The target is an ABM domain-containing protein from Pseudoalteromonas.

Target sequence: MSTNYVEIATFKLANGVTEADFLEQNEHFMAYIKAQPGLLYRSVSKHADSGVYTDLVYWNTLDDAKRVQAAFEHEPVCQQFAALIDKDSLSLALTEVVAQTPCSE

Starting minibinder sequence: MLSPEQQADFAAIMENLRNFLYDKFLLILRIRARRAASGSEEEREELEEQERRVHEGILGQISFTRRRLERRFGPQ

Predicted structure:
């Protein structure tokens, strides 16, 4: 029985980056992450008033999450996605899921 | 002729690219240093592939920047 993990990122877009820019690159990143072993679920939401985005990624195991984290700096689509984020606004946590409704698949 | 707002947008887009390129050139240098110090053929091959992927990301970012400029300042 594996313990699921959730990666939680909150951020604002980098100066000059529009939501349209972000959503274009997010489609490429989504195609990449959907193909990764152990992906259970991902959503990106936005707080309308603050413009802060929340990116939630559920992984089957810690190793699955760590493998993608290790590849993130070198994988082209990950590099392009990360460039749209204001680095000073980024909060990133990888936490153990202790309760959830089932994620299909 | 660009308005002050449009000039600020152009500058911000180019700064995004400049910062990306600077970070990736530093990363490439670090990858090369790790490869030169490695005694493992498997690790060296892995680092070579990582460098190739960073180069691919650089080219992708240049293309994306061109599309952003066209979207903001192109004929339409």
């Amino acid at each position: 029985m594996s313990t699921n993990y959730v990666e939680i990122a909150t951020f604002k877009l980098a100066n000059g980056v529009t939501e349209a820019d972000f959503l274009e690159q997010n489609e490429h990143f989504m195609a990449y992450i959907k193909a990764q072993p152990g992906l259970l679920y991902r959503s990106v939401s936005k707080h309308a008033d603050s413009g802060v985005y929340t990116d939630l990624v559920y992984w089957n195991t810690l190793d699955d999450a760590k493998r993608v984290q290790a590849a993130f700096e070198h994988e082209p689509v990950c590099q392009q996605f990360a460039a749209l984020i204001d680095k000073d606004s980024l909060s990133l946590a990888l936490t153990e899921v202790v309760a959830q409704t089932p994620c299909s698949e | 002729m660009l308005s002050p707002e449009q000039q600020a947008d152009f500058a911000a887009i180019m700064e995004n690219l400049r910062n990306f390129l600077y970070d990736k050139f530093l990363l490439i240098l670090r990858i090369r240093a790790r490869r030169a110090a490695s005694g493992s053929e498997e690790e060296r091959e892995e680092l070579e592939e990582q460098e190739r992927r960073v180069h691919e990301g650089i080219l992708g970012q240049i293309s994306f920047t061109r599309r952003r400029l066209e979207r903001r300042f192109g004929p339409q």

All structures and binding outcomes described here come from computation, not experiment.

The first candidate makes two substitutions in the starting binder, F25A and Q61F. Phe25, in helix 1, has no stable contact with the target, while Gln61, in helix 2, only grazes target Gln80 and Ala83. Predicted affinity rises, and this candidate becomes the reference. Ala25 also stays clear of the target, but Phe61 packs against target Gln80, Ala83 and Leu84, and binder Asn16 gains a hydrogen bond to the backbone of Ala83. Covering this partly nonpolar helical surface with a ring is the likeliest benefit, although the substitutions are not tested separately.

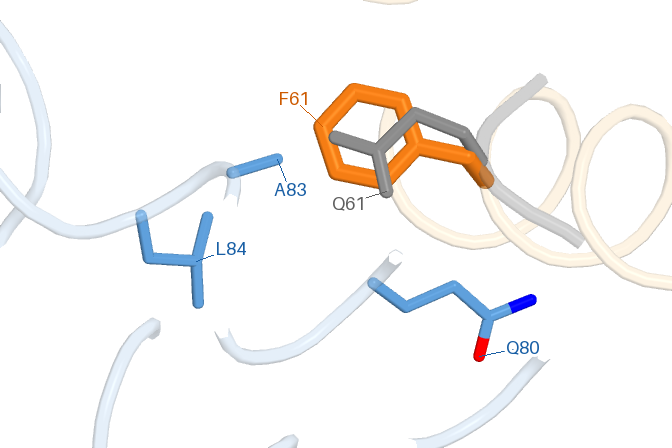
Q61F beside target Gln80, Ala83 and Leu84, with the old side chain in gray, the new one in orange and target residues in blue. The close-ups each come from a single predicted structure, whose polar contacts are dashed; a bond that most other predictions lack is treated as absent in the text.

Next, N16W and F61Y replace the helix 1 asparagine bonded to target Ala83 and the newly placed phenylalanine. The candidate is predicted to bind far worse. No reliable pose emerges, so its contacts cannot be read. Tryptophan may be too bulky, or tyrosine's hydroxyl may be awkward to bury.

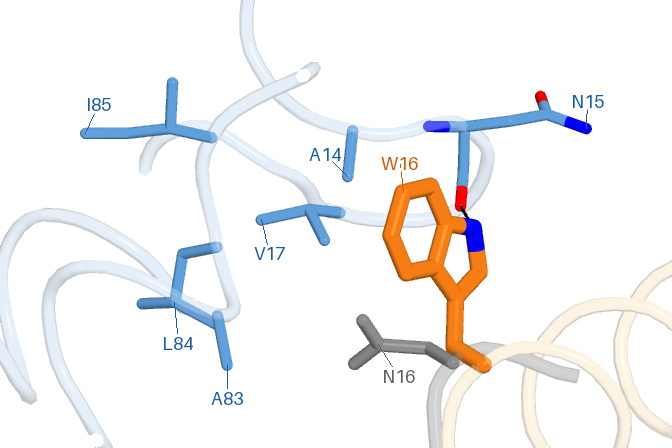
N16W with target Ala14, Asn15, Val17, Ala83, Leu84 and Ile85.

N16Y and Q50F alter the same asparagine and a helix 2 glutamine that rests against target His74. This candidate is expected to be a much weaker binder, and its placement on the target is uncertain. Like the preceding one, it puts a large ring at position 16, suggesting limited room there, though Phe50 could also be responsible.

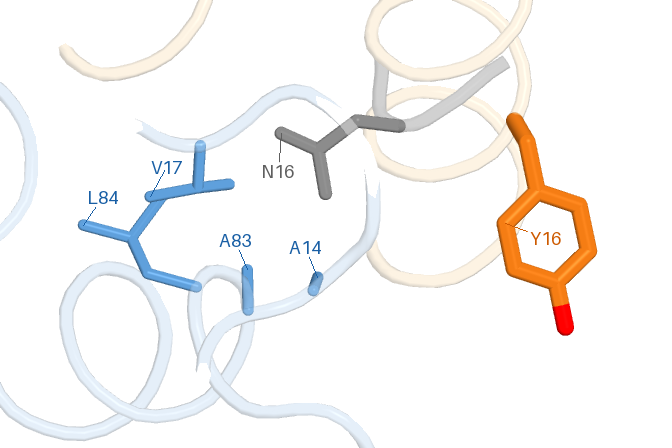
N16Y, overlaid on the earlier design's pose, with target Ala14, Val17, Ala83 and Leu84.

R53N and R71K change two helix 2 arginines. Arg53 forms a salt bridge with target Glu75 and packs against Pro76, while Arg71 pairs with target Asp21 and Glu24. Predicted affinity is essentially unchanged, and the reference stays. Asn53 keeps only the Pro76 contact, Lys71 pairs only with Glu24, and binder Phe20 loses touch with target Gln80. The lost salt bridges may be worth little because water competes for exposed charges.

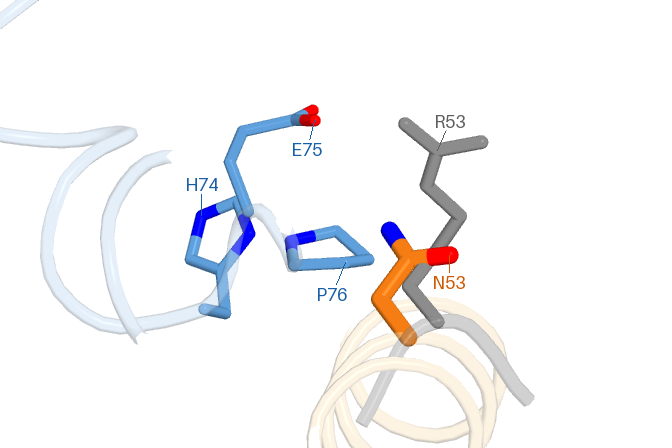
R53N with target His74, Glu75 and Pro76.

In helix 1, K24M and L27V replace a lysine lying against target Gln79 and a leucine that brushes target Glu73, His74 and Gln79. The modelled interface improves, making this the new reference. Met24 retains the Gln79 packing, Val27 just reaches Glu73, and binder Arg72 picks up a hydrogen bond to target Thr18. Methionine may offer lysine's flexible reach without the cost of partly burying a charge, but the contacts do not clearly explain the gain.

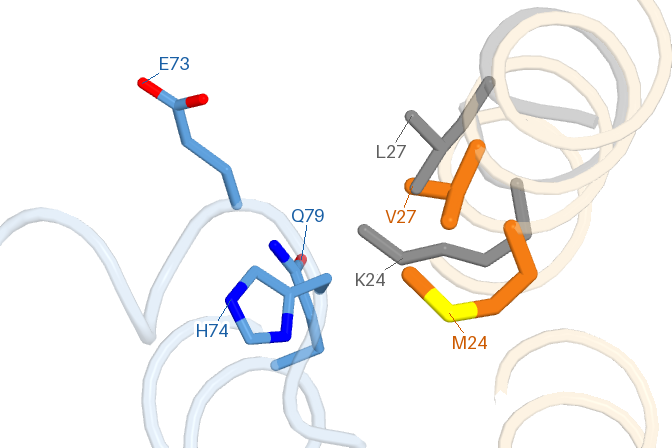
L27V and K24M with target Glu73, His74 and Gln79.

The following candidate carries L26A and V54I. Leu26, in helix 1, makes no lasting target contact, and Val54, in helix 2, sits at the fringe of target His74 and Pro76. It is expected to be a stronger binder and takes over as the reference. Ala26 remains off the interface, whereas Ile54 packs against both target rings. Isoleucine's extra carbon plausibly closes a small gap, though L26A may contribute indirectly.

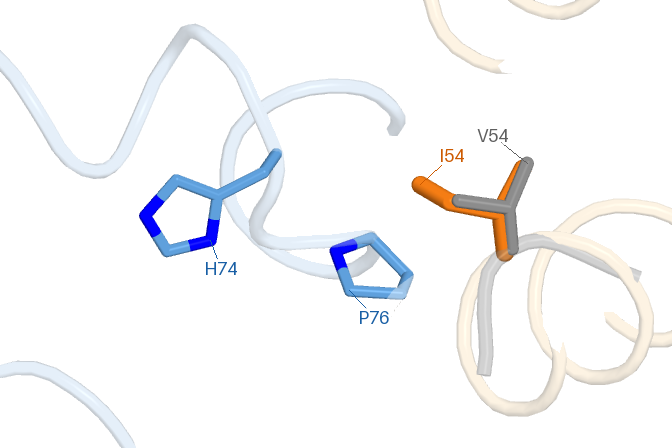
V54I with target His74 and Pro76.

F61S and R71K exchange the ring covering target Gln80, Ala83 and Leu84 and the arginine paired with target Asp21 and Glu24. Predicted affinity falls sharply. Ser61 makes only a hydrogen bond to Gln80, and Lys71 forms no salt bridge. Binder Asn16 switches from the backbone of target Ala83 to that of Asn15, and binder Val27 meets target His74. Because R71K appeared earlier in a neutral pair, the missing ring is the stronger suspect.

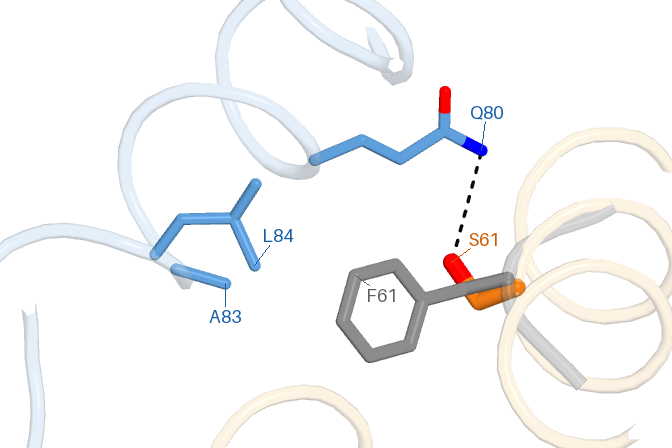
F61S with target Gln80, Ala83 and Leu84.

With M24H and R72Q, the binder gives up the methionine against target Gln79 and a helix 2 arginine that hydrogen-bonds to the backbone of target Gly16. The modelled interface deteriorates greatly. His24 both packs against and hydrogen-bonds to Gln79, but Gln72 has no stable partner, and binder Ile54 leaves target Pro76. Glutamine is probably too short to replace arginine's bond, and histidine may fit less easily than methionine.

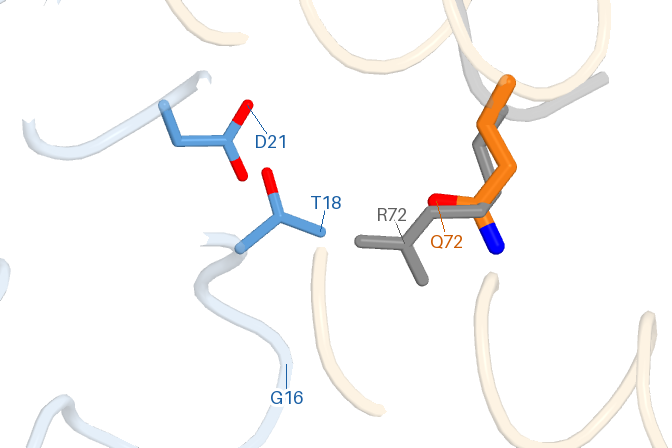
R72Q with target Gly16, Thr18 and Asp21.

F61H and R72H put histidine in place of the ring on target Gln80, Ala83 and Leu84 and the arginine bonded to target Gly16. The result is predicted to bind much worse. His61 touches only Gln80, and His72 bonds to target Asp21 instead. Binder Arg71 gains packing with target Ala20, but binder Phe20 loses Ala83 and binder Gly57 loses its backbone hydrogen bond to Gln80. A smaller, polar ring seems a poor cover for the nonpolar patch.

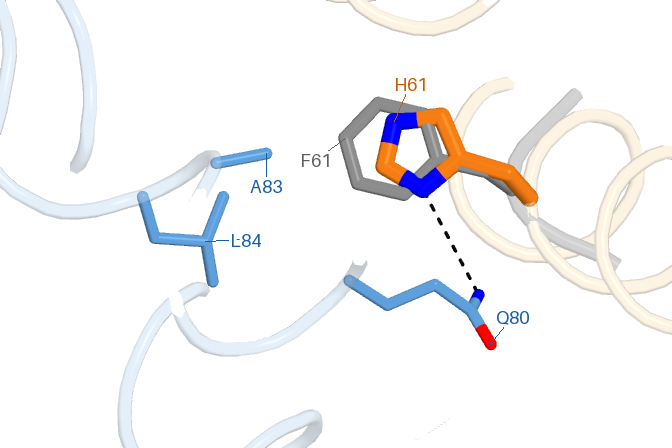
F61H with target Gln80, Ala83 and Leu84.

N16R and R30K both lie in helix 1, where Asn16 bonds to the backbone of target Ala83 and Arg30 skims target Glu73. Predicted affinity drops steeply. Arg16 rests against target Ala14 without that bond, Lys30 makes no stable contact, and binder Val27 settles against target His74. As with the aromatic replacements, the result is consistent with position 16 preferring a compact hydrogen-bonding side chain.

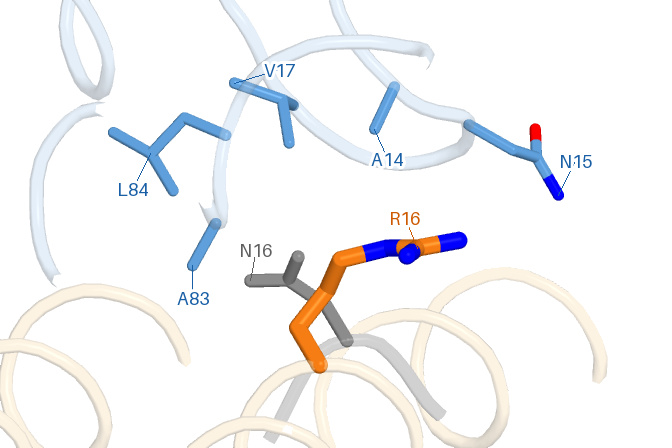
N16R with target Ala14, Asn15, Val17, Ala83 and Leu84.

Another candidate combines R53A and F61L, removing the arginine at target Glu75 and Pro76 and the ring at target Gln80, Ala83 and Leu84. It is expected to be a far weaker binder. Ala53 keeps only Pro76, and Leu61 only Gln80. Binder Asn16 again shifts from target Ala83 to Asn15, and binder Ile54 loses Pro76. Since an earlier candidate shed the Glu75 salt bridge with little effect, leucine's smaller footprint is the likelier cause: hydrophobicity alone appears insufficient.

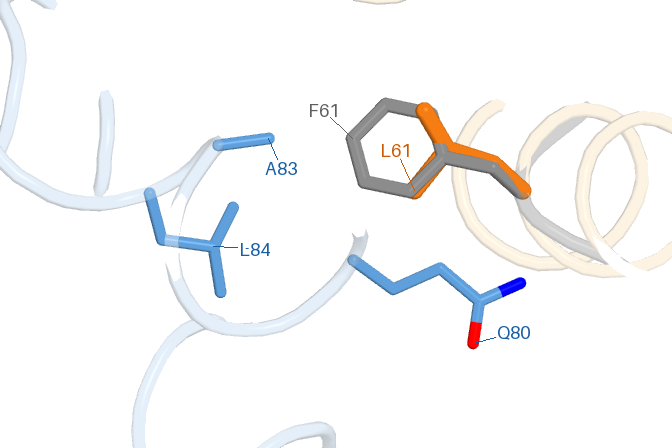
F61L with target Gln80, Ala83 and Leu84.

Q50E and F64L act on helix 2, where Gln50 lies against target His74 and Phe64 spans target Asp21, Glu24 and Leu84. The modelled interface deteriorates. Glu50 hardly reaches His74, Leu64 packs only against Glu24, and binder Ile54 slips off target Pro76. Leucine apparently cannot bridge the two target helices as phenylalanine does, and the new negative charge may be unwelcome near target Glu73 and Glu75.

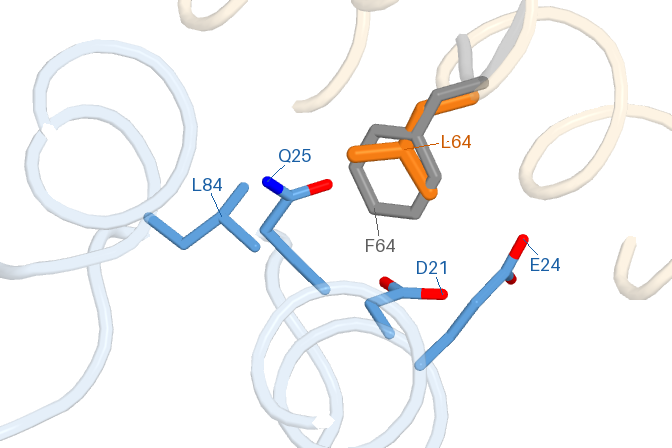
F64L with target Asp21, Glu24, Gln25 and Leu84.

M24Q and G57A replace the methionine on target Gln79 and the helix 2 glycine whose backbone bonds to target Gln80. This design is predicted to bind worse. Gln24 only brushes Gln79. Ala57 keeps the backbone bond and adds packing with target Pro76 and Gln80, yet binder Gln50 loses target His74 and binder Ile54 loses Pro76. The added methyl may wedge the helices apart, gaining contacts at its neighbours' expense.

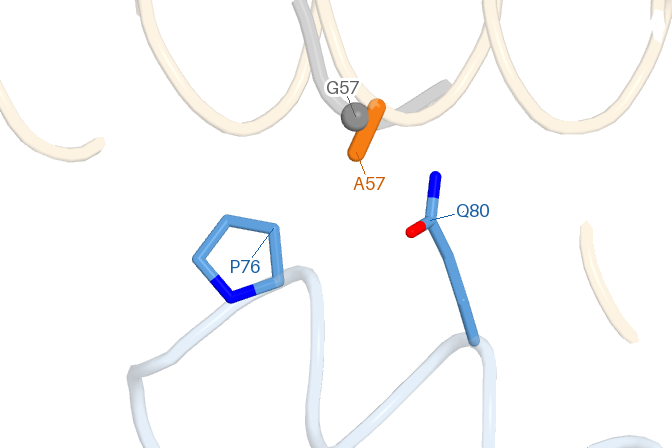
G57A with target Pro76 and Gln80.

F64Y and R68Y change the ring across target Asp21, Glu24 and Leu84 and a helix 2 arginine that pairs with Asp21 and bonds to the backbone of target Gly16. Predicted affinity falls a long way, and the binder cannot be placed with confidence. Losing the positive charge beside Asp21 is one possible cause, and crowding by the tyrosines is another.

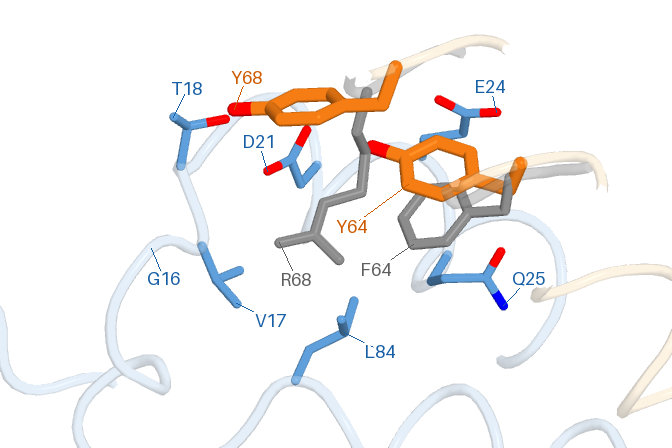
F64Y and R68Y, overlaid on the earlier design's pose, with target Gly16, Val17, Thr18, Asp21, Glu24, Gln25 and Leu84.

M24W and F64M enlarge the residue on target Gln79 and swap the ring on target Asp21, Glu24 and Leu84 for a flexible chain. The modelled interface deteriorates severely. Trp24 packs against target Glu73 and Gln79, and Met64 against target Gln25 and Leu84. However, binder Phe20 loses target Gln80, and binder Arg53 and Ile54 both lose packing with target Pro76. Tryptophan's bulk may prop the interface open, while methionine lacks phenylalanine's broad face.

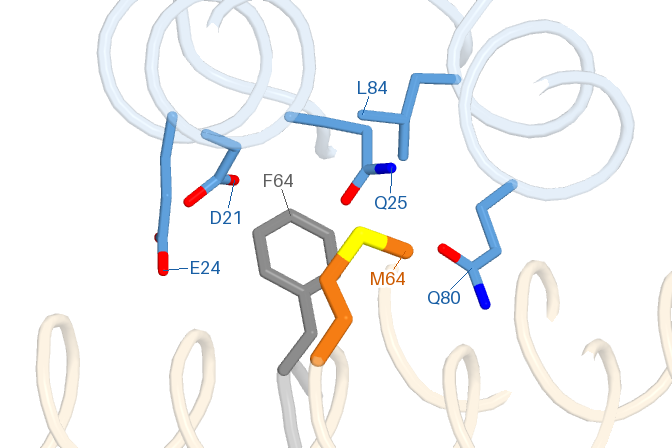
F64M with target Asp21, Glu24, Gln25, Gln80 and Leu84.

F64H and R72F replace that same ring and the arginine bonded to target Gly16. The candidate is expected to be a much weaker binder. His64 only skims target Asp21, Glu24 and Leu84, Phe72 finds no stable contact, and binder Arg71 loses its salt bridge to Glu24. Histidine probably underfills the site, and phenylalanine's side chain cannot donate the lost hydrogen bond.

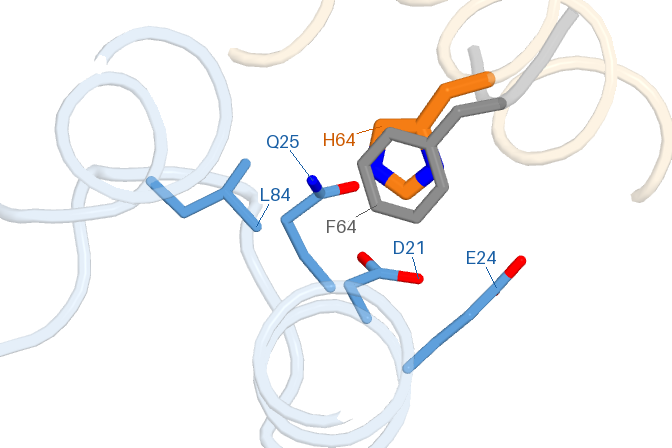
F64H with target Asp21, Glu24, Gln25 and Leu84.

The best design overall is the candidate that introduced L26A and V54I, carrying K24M, F25A, L27V and Q61F from earlier references. It has a confidently modelled interface and is predicted to bind far better than the starting design.

Final sequence: MLSPEQQADFAAIMENLRNFLYDMAAVILRIRARRAASGSEEEREELEEQERRIHEGILGFISFTRRRLERRFGPQ

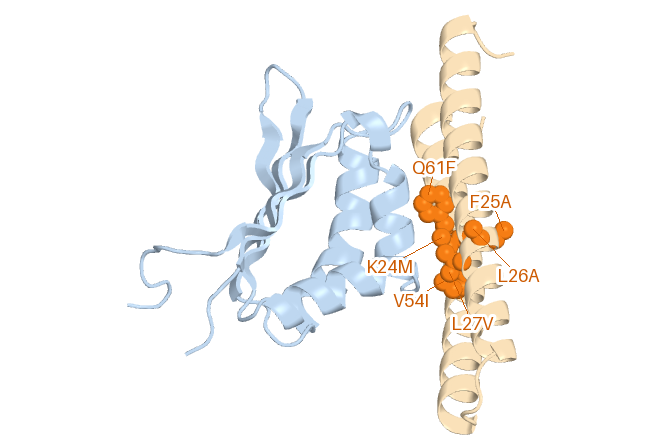
The final complex, with the target in pale blue, the binder in pale orange and side chains that differ from the start as orange spheres.

Against this target, the predictions favor well-fitted nonpolar packing bordered by polar contacts, though paired substitutions leave individual contributions uncertain. Binder Phe61 covers target Gln80, Ala83 and Leu84, Phe64 bridges Leu84 to Asp21 and Glu24, and Phe20 lies against Gln79, Gln80 and Ala83. Binder Ile54 suits target His74 and Pro76, flexible Met24 suits Gln79, and Gly57 allows a close approach to Gln80.

Among polar positions, the predictions favor a compact asparagine at binder position 16 for the backbone of target Ala83. They also favor keeping binder Arg68 and Arg72, which reach the backbone of target Gly16 in an arginine cluster facing Asp21 and Glu24. The salt bridges from binder Arg53 to target Glu75 and from Arg71 to Asp21 appear more dispensable. The changes to avoid are smaller or more polar replacements for Phe61 and Phe64, added bulk at positions 16 and 57, and rings or polar groups at position 24.